The binder covered a patch of bacterial dihydrofolate reductase where two helical segments and their neighbouring loops present aromatic and aliphatic side chains among several basic ones. The binder itself was a 69-residue helical minibinder.

Target sequence: MNITLIAAASENSVIGRKGAIPWKLPEDFRHFHVVTTGKPIIMGRKTHESIGRVLPGRRNIVVTRQDMEIDGCEVVHSIEEAIALLERDGVEEACVIGGGEIYAQALPFATHIDLTRVHMDVPNGDAFFPAFSGTEWREVSRQRHEADEEHAVPFTFLLYEKK

Starting binder sequence: MKEEKIKELYEEVKKHYAENGIEFGFFTLEDFYNFSESMFVDFIYMFIAPGHPETAKKFFKMVDEIFAQ

In the starting design, the binder's third helix lay against target Phe29, Phe32, His33, Ile51 and Leu55, while a binder loop covered target Lys24 and Pro26. Binder Asp31, Asp42 and Asp64 formed salt bridges with target Arg30, Arg58 and Arg53, respectively. All structures and outcomes described here came from computational prediction, and none was measured. Each variant was made from the best design so far and compared with it.

The binder with Ser38 mutated to Asn was a weaker predicted hit than the starting design. Ser38, in the third helix, had only grazed target His33, Pro56 and Arg58. The variant could not be placed reliably on the target, so a lack of room for the larger amide remained a conjecture.

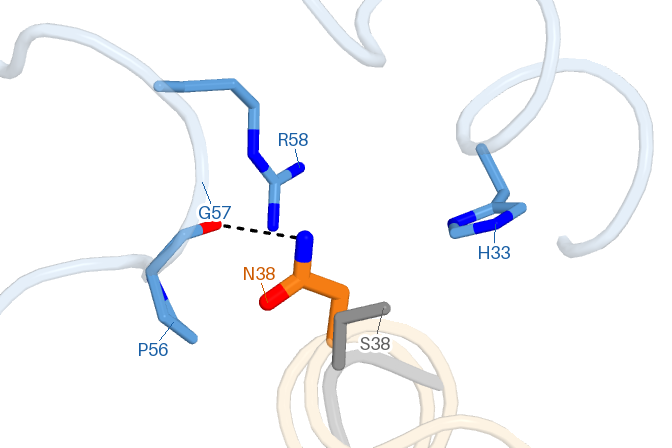
Ser38 to Asn near target His33, Pro56 and Arg58, with the old side chain gray, the new one orange and target residues blue. The close-ups each come from a single predicted structure, whose polar contacts are dashed; the discussion ignores those that don't recur across predictions.

With Asp64 changed to Trp, predicted binding was weaker than for the starting design. The mutation removed the fourth helix's salt bridge to target Arg53. No dependable model of the new complex emerged, but the loss of that charge pairing was a plausible cause.

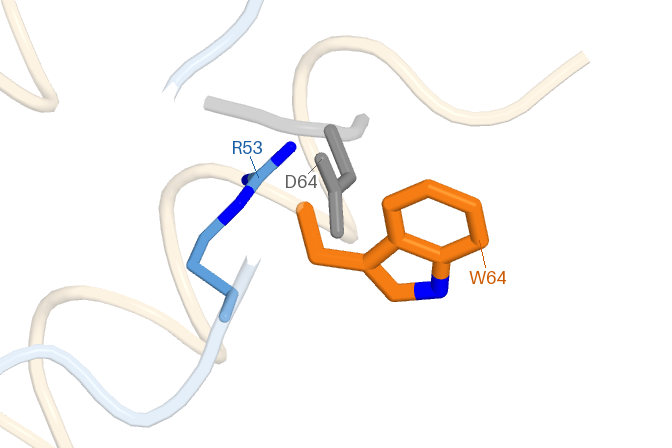
Asp64 to Trp beside target Arg53.

In silico, the affinity of the Gly25 to Asn variant improved greatly over the starting design. The loop glycine had made no lasting contact, whereas asparagine hydrogen-bonded to the backbone of target Glu149. Elsewhere, binder Phe47 gained packing against target Pro26, and binder Phe60 lost its contact with target Ile51. Replacing glycine may have both steadied the loop and extended its reach. Asn25 was carried forward.

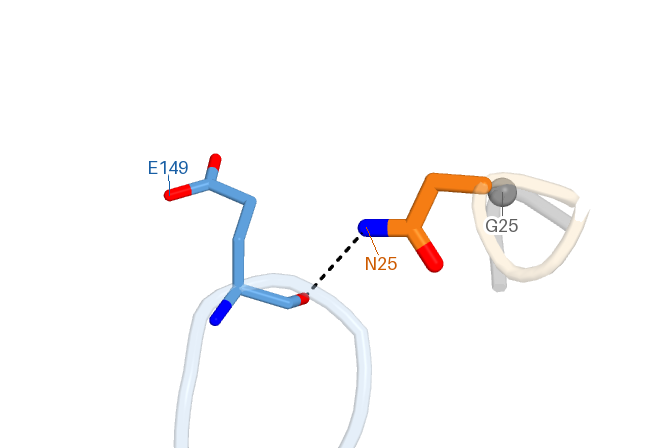
Gly25 to Asn beside target Glu149.

The variant combining Asn25 to Leu with Phe27 to Met was compared with the best design so far, and its predicted binding was worse. Leucine lost the hydrogen bond to target Glu149 and merely brushed Glu150. Methionine, in the same binder loop, kept the contacts with target Pro26 and Phe29, although binder Phe47 lost its hold on Pro26. The cost could not be assigned to either mutation alone.

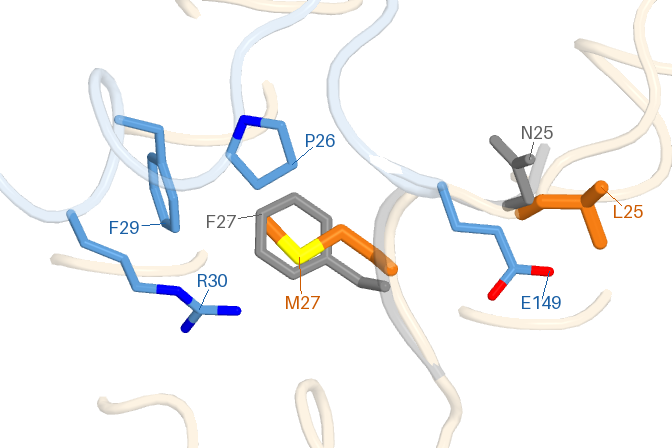
Asn25 to Leu and Phe27 to Met, with target Pro26, Phe29, Arg30 and Glu149.

With Met39 mutated to Ser, modelled binding came out far weaker than for the best design so far. Methionine had extended from the third helix to lie against target Phe29 and His33, which serine scarcely reached, and binder Tyr45 also lost contact with target Leu55. The short side chain probably left this aromatic surface poorly covered.

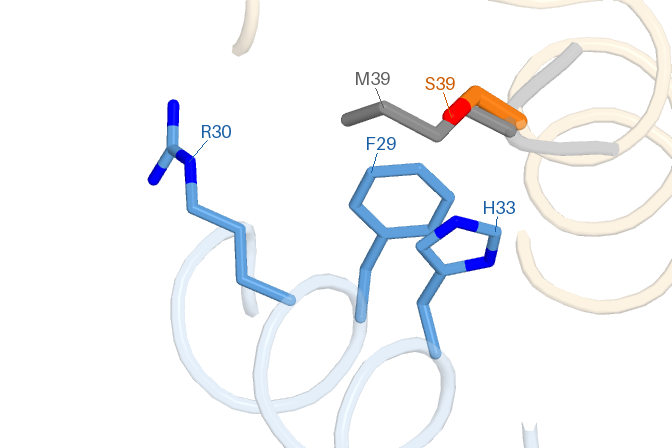
Met39 to Ser, with target Phe29, Arg30 and His33.

The binder carrying Met39 to Asp was a far weaker predicted hit than the best design so far. Its position on the target was too uncertain for contacts to be read. Aspartate presumably could not replace methionine's packing against target Phe29 and His33, being short and carrying its charge close to the backbone.

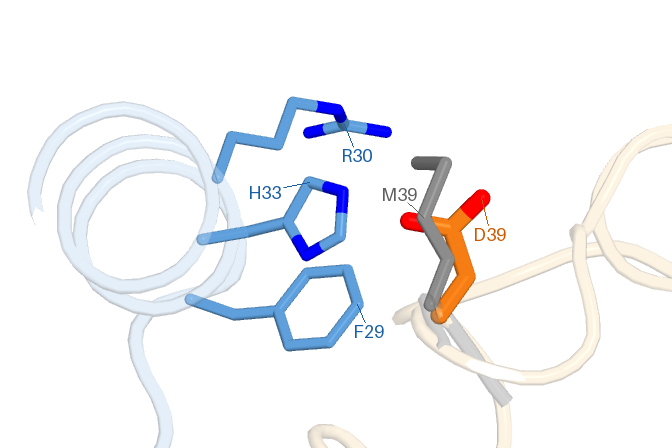
Met39 to Asp, with target Phe29, Arg30 and His33.

With Phe26 to Tyr and Tyr45 to Met in place, predicted binding was stronger than for the best design so far. In the binder loop, Tyr26 rested on target Lys24 and Pro26 as phenylalanine had. In the third helix, Met45 kept tyrosine's contacts with target Phe32, Ile51 and Leu55. Flexible methionine may suit that nonpolar cluster, but the unchanged contacts neither explained the gain nor showed which mutation produced it. Both were carried forward.

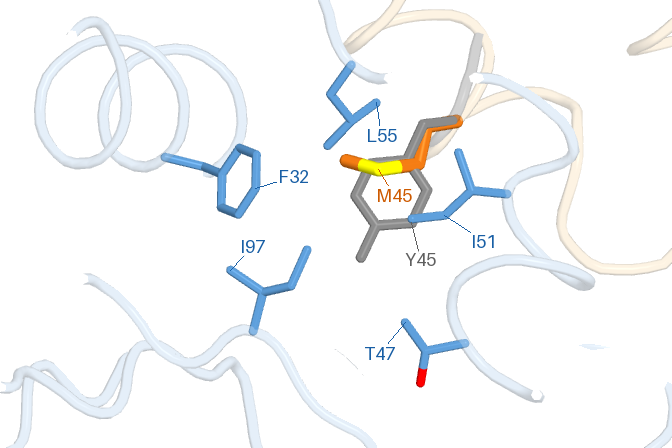
Tyr45 to Met among target Phe32, Thr47, Ile51, Leu55 and Ile97.

The computed affinity of the variant with Asn25 to Ile and Tyr33 to Leu was on par with the best design so far. Isoleucine gave up the hydrogen bond and only skimmed target Glu149 and Glu150, while binder position 33, in the second helix, made no persistent contact before or after. The hydrogen bond therefore seemed dispensable, unless Leu33 compensated indirectly. Neither mutation was kept.

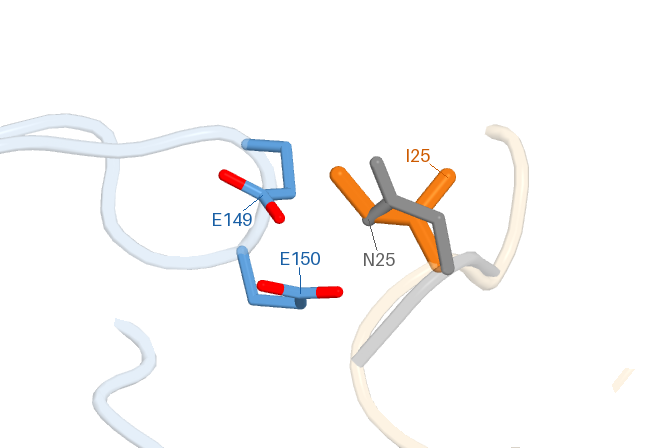
Asn25 to Ile beside target Glu149 and Glu150.

Set against the best design so far, the Glu37 to Asp variant was judged equivalent in predicted binding. Glu37, in the third helix, had formed a salt bridge with target Arg53, whereas the shorter aspartate made only glancing contact with Arg53 and Pro56. This bridge apparently contributed little. Glu37 was retained.

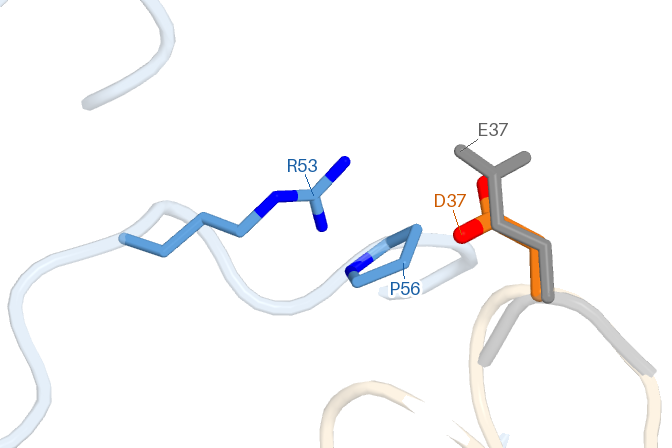
Glu37 to Asp near target Arg53 and Pro56.

With Val41 changed to Trp, computed binding came out far weaker than for the best design so far. Valine, in the third helix, had fitted against target Arg53, Leu55 and Pro56, and tryptophan no longer engaged Leu55. Binder Asn25, Glu37 and Ser38 also lost their respective interactions with target Glu149, Arg53 and Pro56. Such scattered losses suggested that the bulky indole shifted the whole binder.

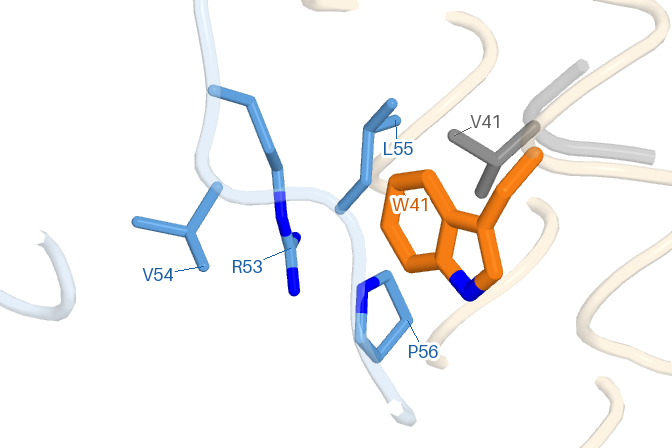
Val41 to Trp, with target Arg53, Val54, Leu55 and Pro56.

The binder with Phe60 mutated to Tyr was a stronger predicted hit than the best design so far. Phenylalanine, in the fourth helix, had rested only on target Arg53. Tyrosine lay against target Ile51, Gly52 and Arg53 and hydrogen-bonded to the backbone of Ile51. The added hydroxyl probably anchored the ring along this stretch without sacrificing its packing. Tyr60 was carried forward.

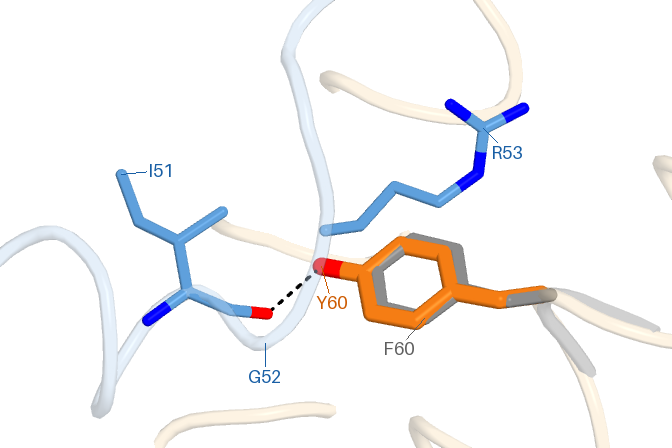
Phe60 to Tyr beside target Ile51, Gly52 and Arg53.

With Glu37 to Tyr and Met39 to Glu in place, predicted binding was about the same as for the best design so far. Tyr37 replaced the salt bridge to target Arg53 with a hydrogen bond and leaned on target Pro56. Glu39 preserved methionine's contacts with target Phe29 and His33, although binder Val41 lost target Leu55 and binder Tyr60 lost target Gly52. Given the serine and aspartate results, length seemed more important than neutrality at position 39, though Tyr37 may have offset a cost. Neither mutation was kept.

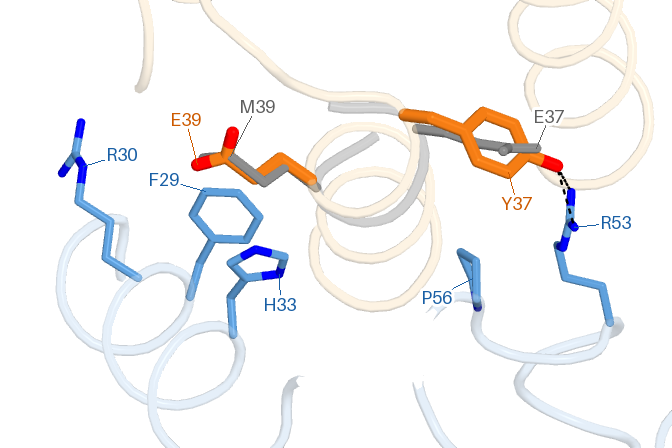
Glu37 to Tyr and Met39 to Glu, with target Phe29, His33, Arg53 and Pro56.

In silico, the Asp31 to Ala variant matched the best design so far in affinity. Alanine removed the second helix's salt bridge with target Arg30 and made no regular contact of its own. The pairing may have gained little over leaving both charges in water. Asp31 was retained.

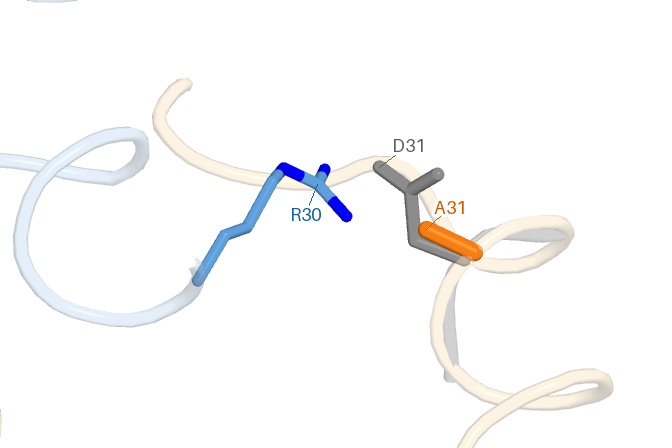
Asp31 to Ala beside target Arg30.

The variant pairing Ser36 to Thr with Asp42 to Gln was judged worse in predicted binding than the best design so far. Either residue at loop position 36 only brushed target His33. Asp42, in the third helix, had packed against target Phe29 and Phe32, hydrogen-bonded to His33 and formed a salt bridge with Arg58. Glutamine touched the same rings and bonded to the Phe29 backbone, but lost aspartate's polar interactions. Binder Ser38 gained a hydrogen bond to target Arg58, while binder Met46 lost target Asp28 and Phe32. The missing charge was a likely cause, although this variant did not isolate it.

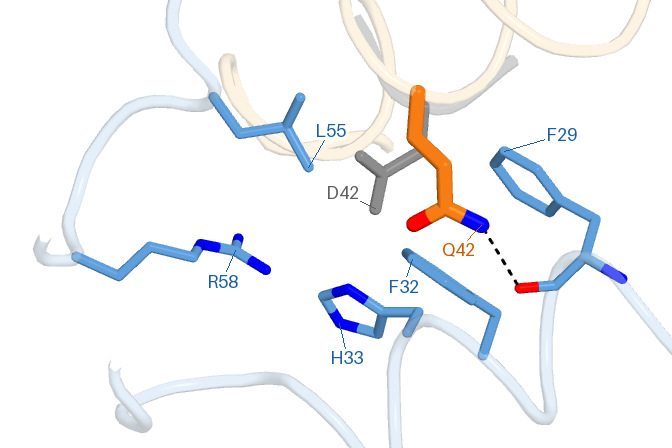
Asp42 to Gln among target Phe29, Phe32, His33 and Arg58.

With Asp42 mutated to Ala, modelled binding came out far weaker than for the best design so far. Alanine kept only the contact with target Phe29, and new packing of binder Phe27 against target Arg30 did not compensate. Losing the salt bridge, the hydrogen bond and the contact with target Phe32 together probably accounted for the large decline.

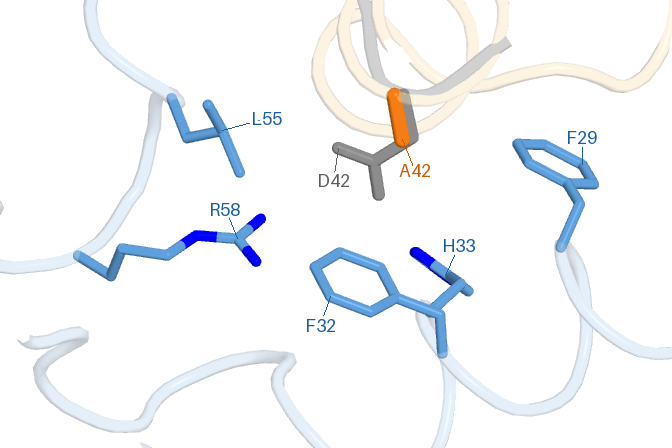
Asp42 to Ala among target Phe29, Phe32, His33 and Arg58.

The binder carrying Phe27 to Trp was a weaker predicted hit than the best design so far. Tryptophan retained target Pro26 and Phe29 and added Arg30, but its neighbours rearranged. Binder Tyr26 traded packing on target Lys24 for a hydrogen bond to Arg30, binder Phe47 traded packing on target Pro26 for a backbone hydrogen bond to Lys24, and binder Asn25 released target Glu149. The larger ring appeared to disturb the seating of the loop.

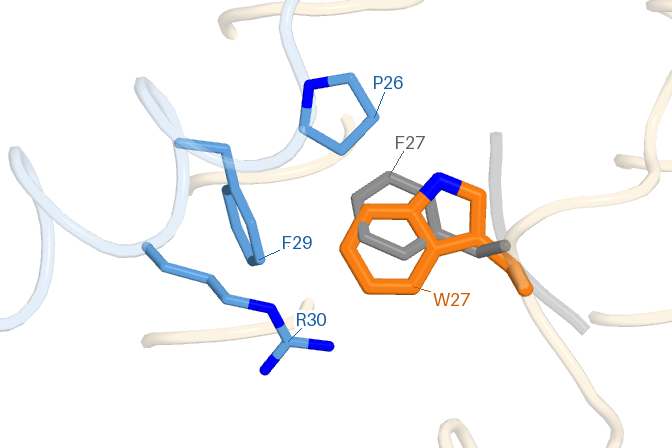
Phe27 to Trp, with target Pro26, Phe29 and Arg30.

With Asp42 changed to Leu, predicted binding was weaker than for the best design so far. Leucine packed against target Phe29, Phe32, His33 and Leu55 but could neither hydrogen-bond to His33 nor pair with Arg58. Binder Met45 lost target Leu55 and binder Met46 lost target Phe32, while binder Phe27 gained target Arg30. Filling the space seemed to limit the damage relative to alanine without substituting for the carboxylate.

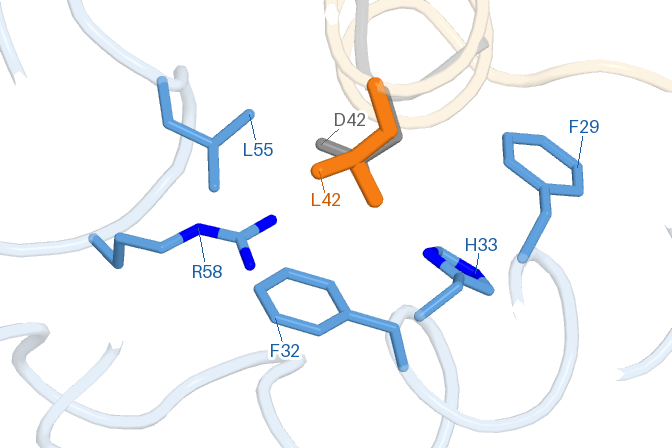
Asp42 to Leu among target Phe29, Phe32, His33, Leu55 and Arg58.

The computed affinity of the variant with Phe27 to Glu and Phe43 to Trp declined relative to the best design so far. Glu27 formed a salt bridge with target Arg30 in place of the packing against Pro26 and Phe29, and binder Phe47 also lost target Pro26. Trp43, in the third helix, stayed against target Phe29. Uncovering nonpolar surface may have outweighed the new bridge, though the two mutations were not tested separately.

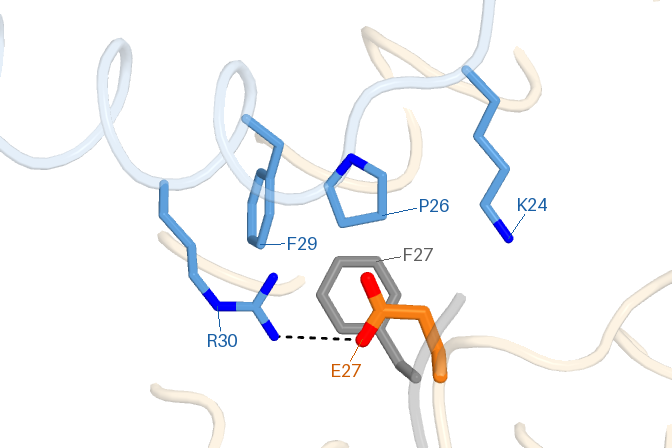
Phe27 to Glu, with target Lys24, Pro26, Phe29 and Arg30.

When the Phe47 to Tyr variant was compared with the best design so far, its predicted binding was far worse. Phe47, in the third helix, had nestled against target Lys24, Pro26 and Phe29. Tyrosine kept Lys24 and Phe29 and hydrogen-bonded to the backbone of target Leu25, but lost Pro26. Binder Asn25, Met46 and Pro50 also parted from target Glu149, Asp28 and Ala20, respectively. Accommodating the hydroxyl probably displaced a closely fitted ring and the contacts around it.

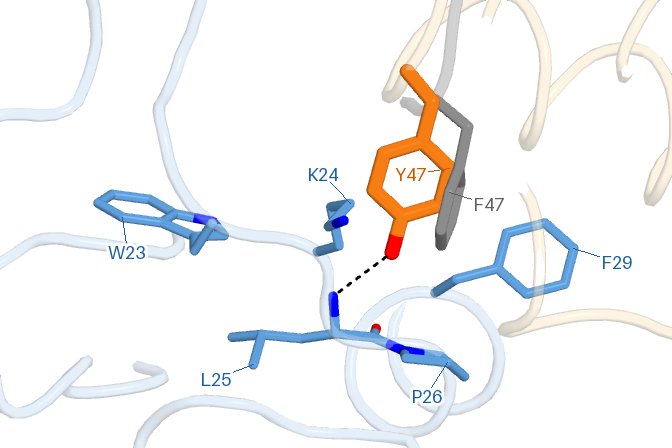
Phe47 to Tyr among target Trp23, Lys24, Leu25, Pro26 and Phe29.

The best design overall combined Gly25 to Asn, Phe26 to Tyr, Tyr45 to Met and Phe60 to Tyr. It was predicted to bind far better than the starting design, and its interface was modelled with confidence.

Final binder sequence: MKEEKIKELYEEVKKHYAENGIEFNYFTLEDFYNFSESMFVDFIMMFIAPGHPETAKKFYKMVDEIFAQ

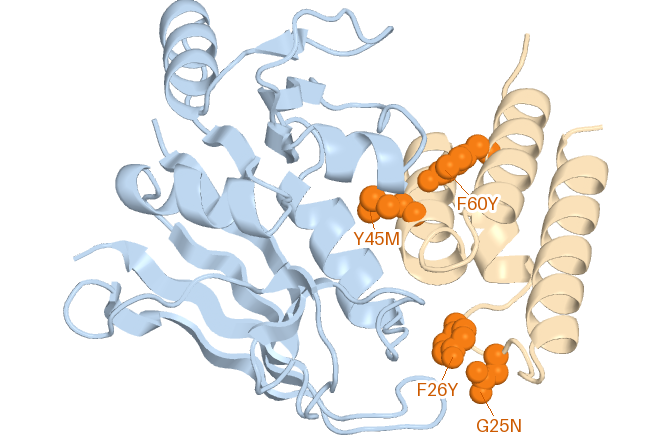
The final complex, with the target pale blue, the binder pale orange and side chains that differ from the start as orange spheres.

Taken together, the predictions favoured a binder whose third helix covered the surface around target Phe29, Phe32 and Leu55 with closely fitted side chains. They preferred aspartate at binder position 42, facing target His33 and Arg58, along with a long side chain such as methionine at 39, compact valine at 41 and phenylalanine at both 27 and 47. Around this core they favoured asparagine over glycine at 25, the pair Tyr26 and Met45, a tyrosine at 60 able to reach the target backbone, and retention of Ser38 and Asp64. The salt bridges from binder positions 31 and 37 appeared dispensable. The changes to avoid were shortening residue 39, removing the carboxylate at 42, placing tryptophan at 27, 41 or 64, and adding a hydroxyl at 47. As the two tyrosine mutations at 60 and 47 suggested, a new hydrogen bond was favoured when it left the existing packing intact.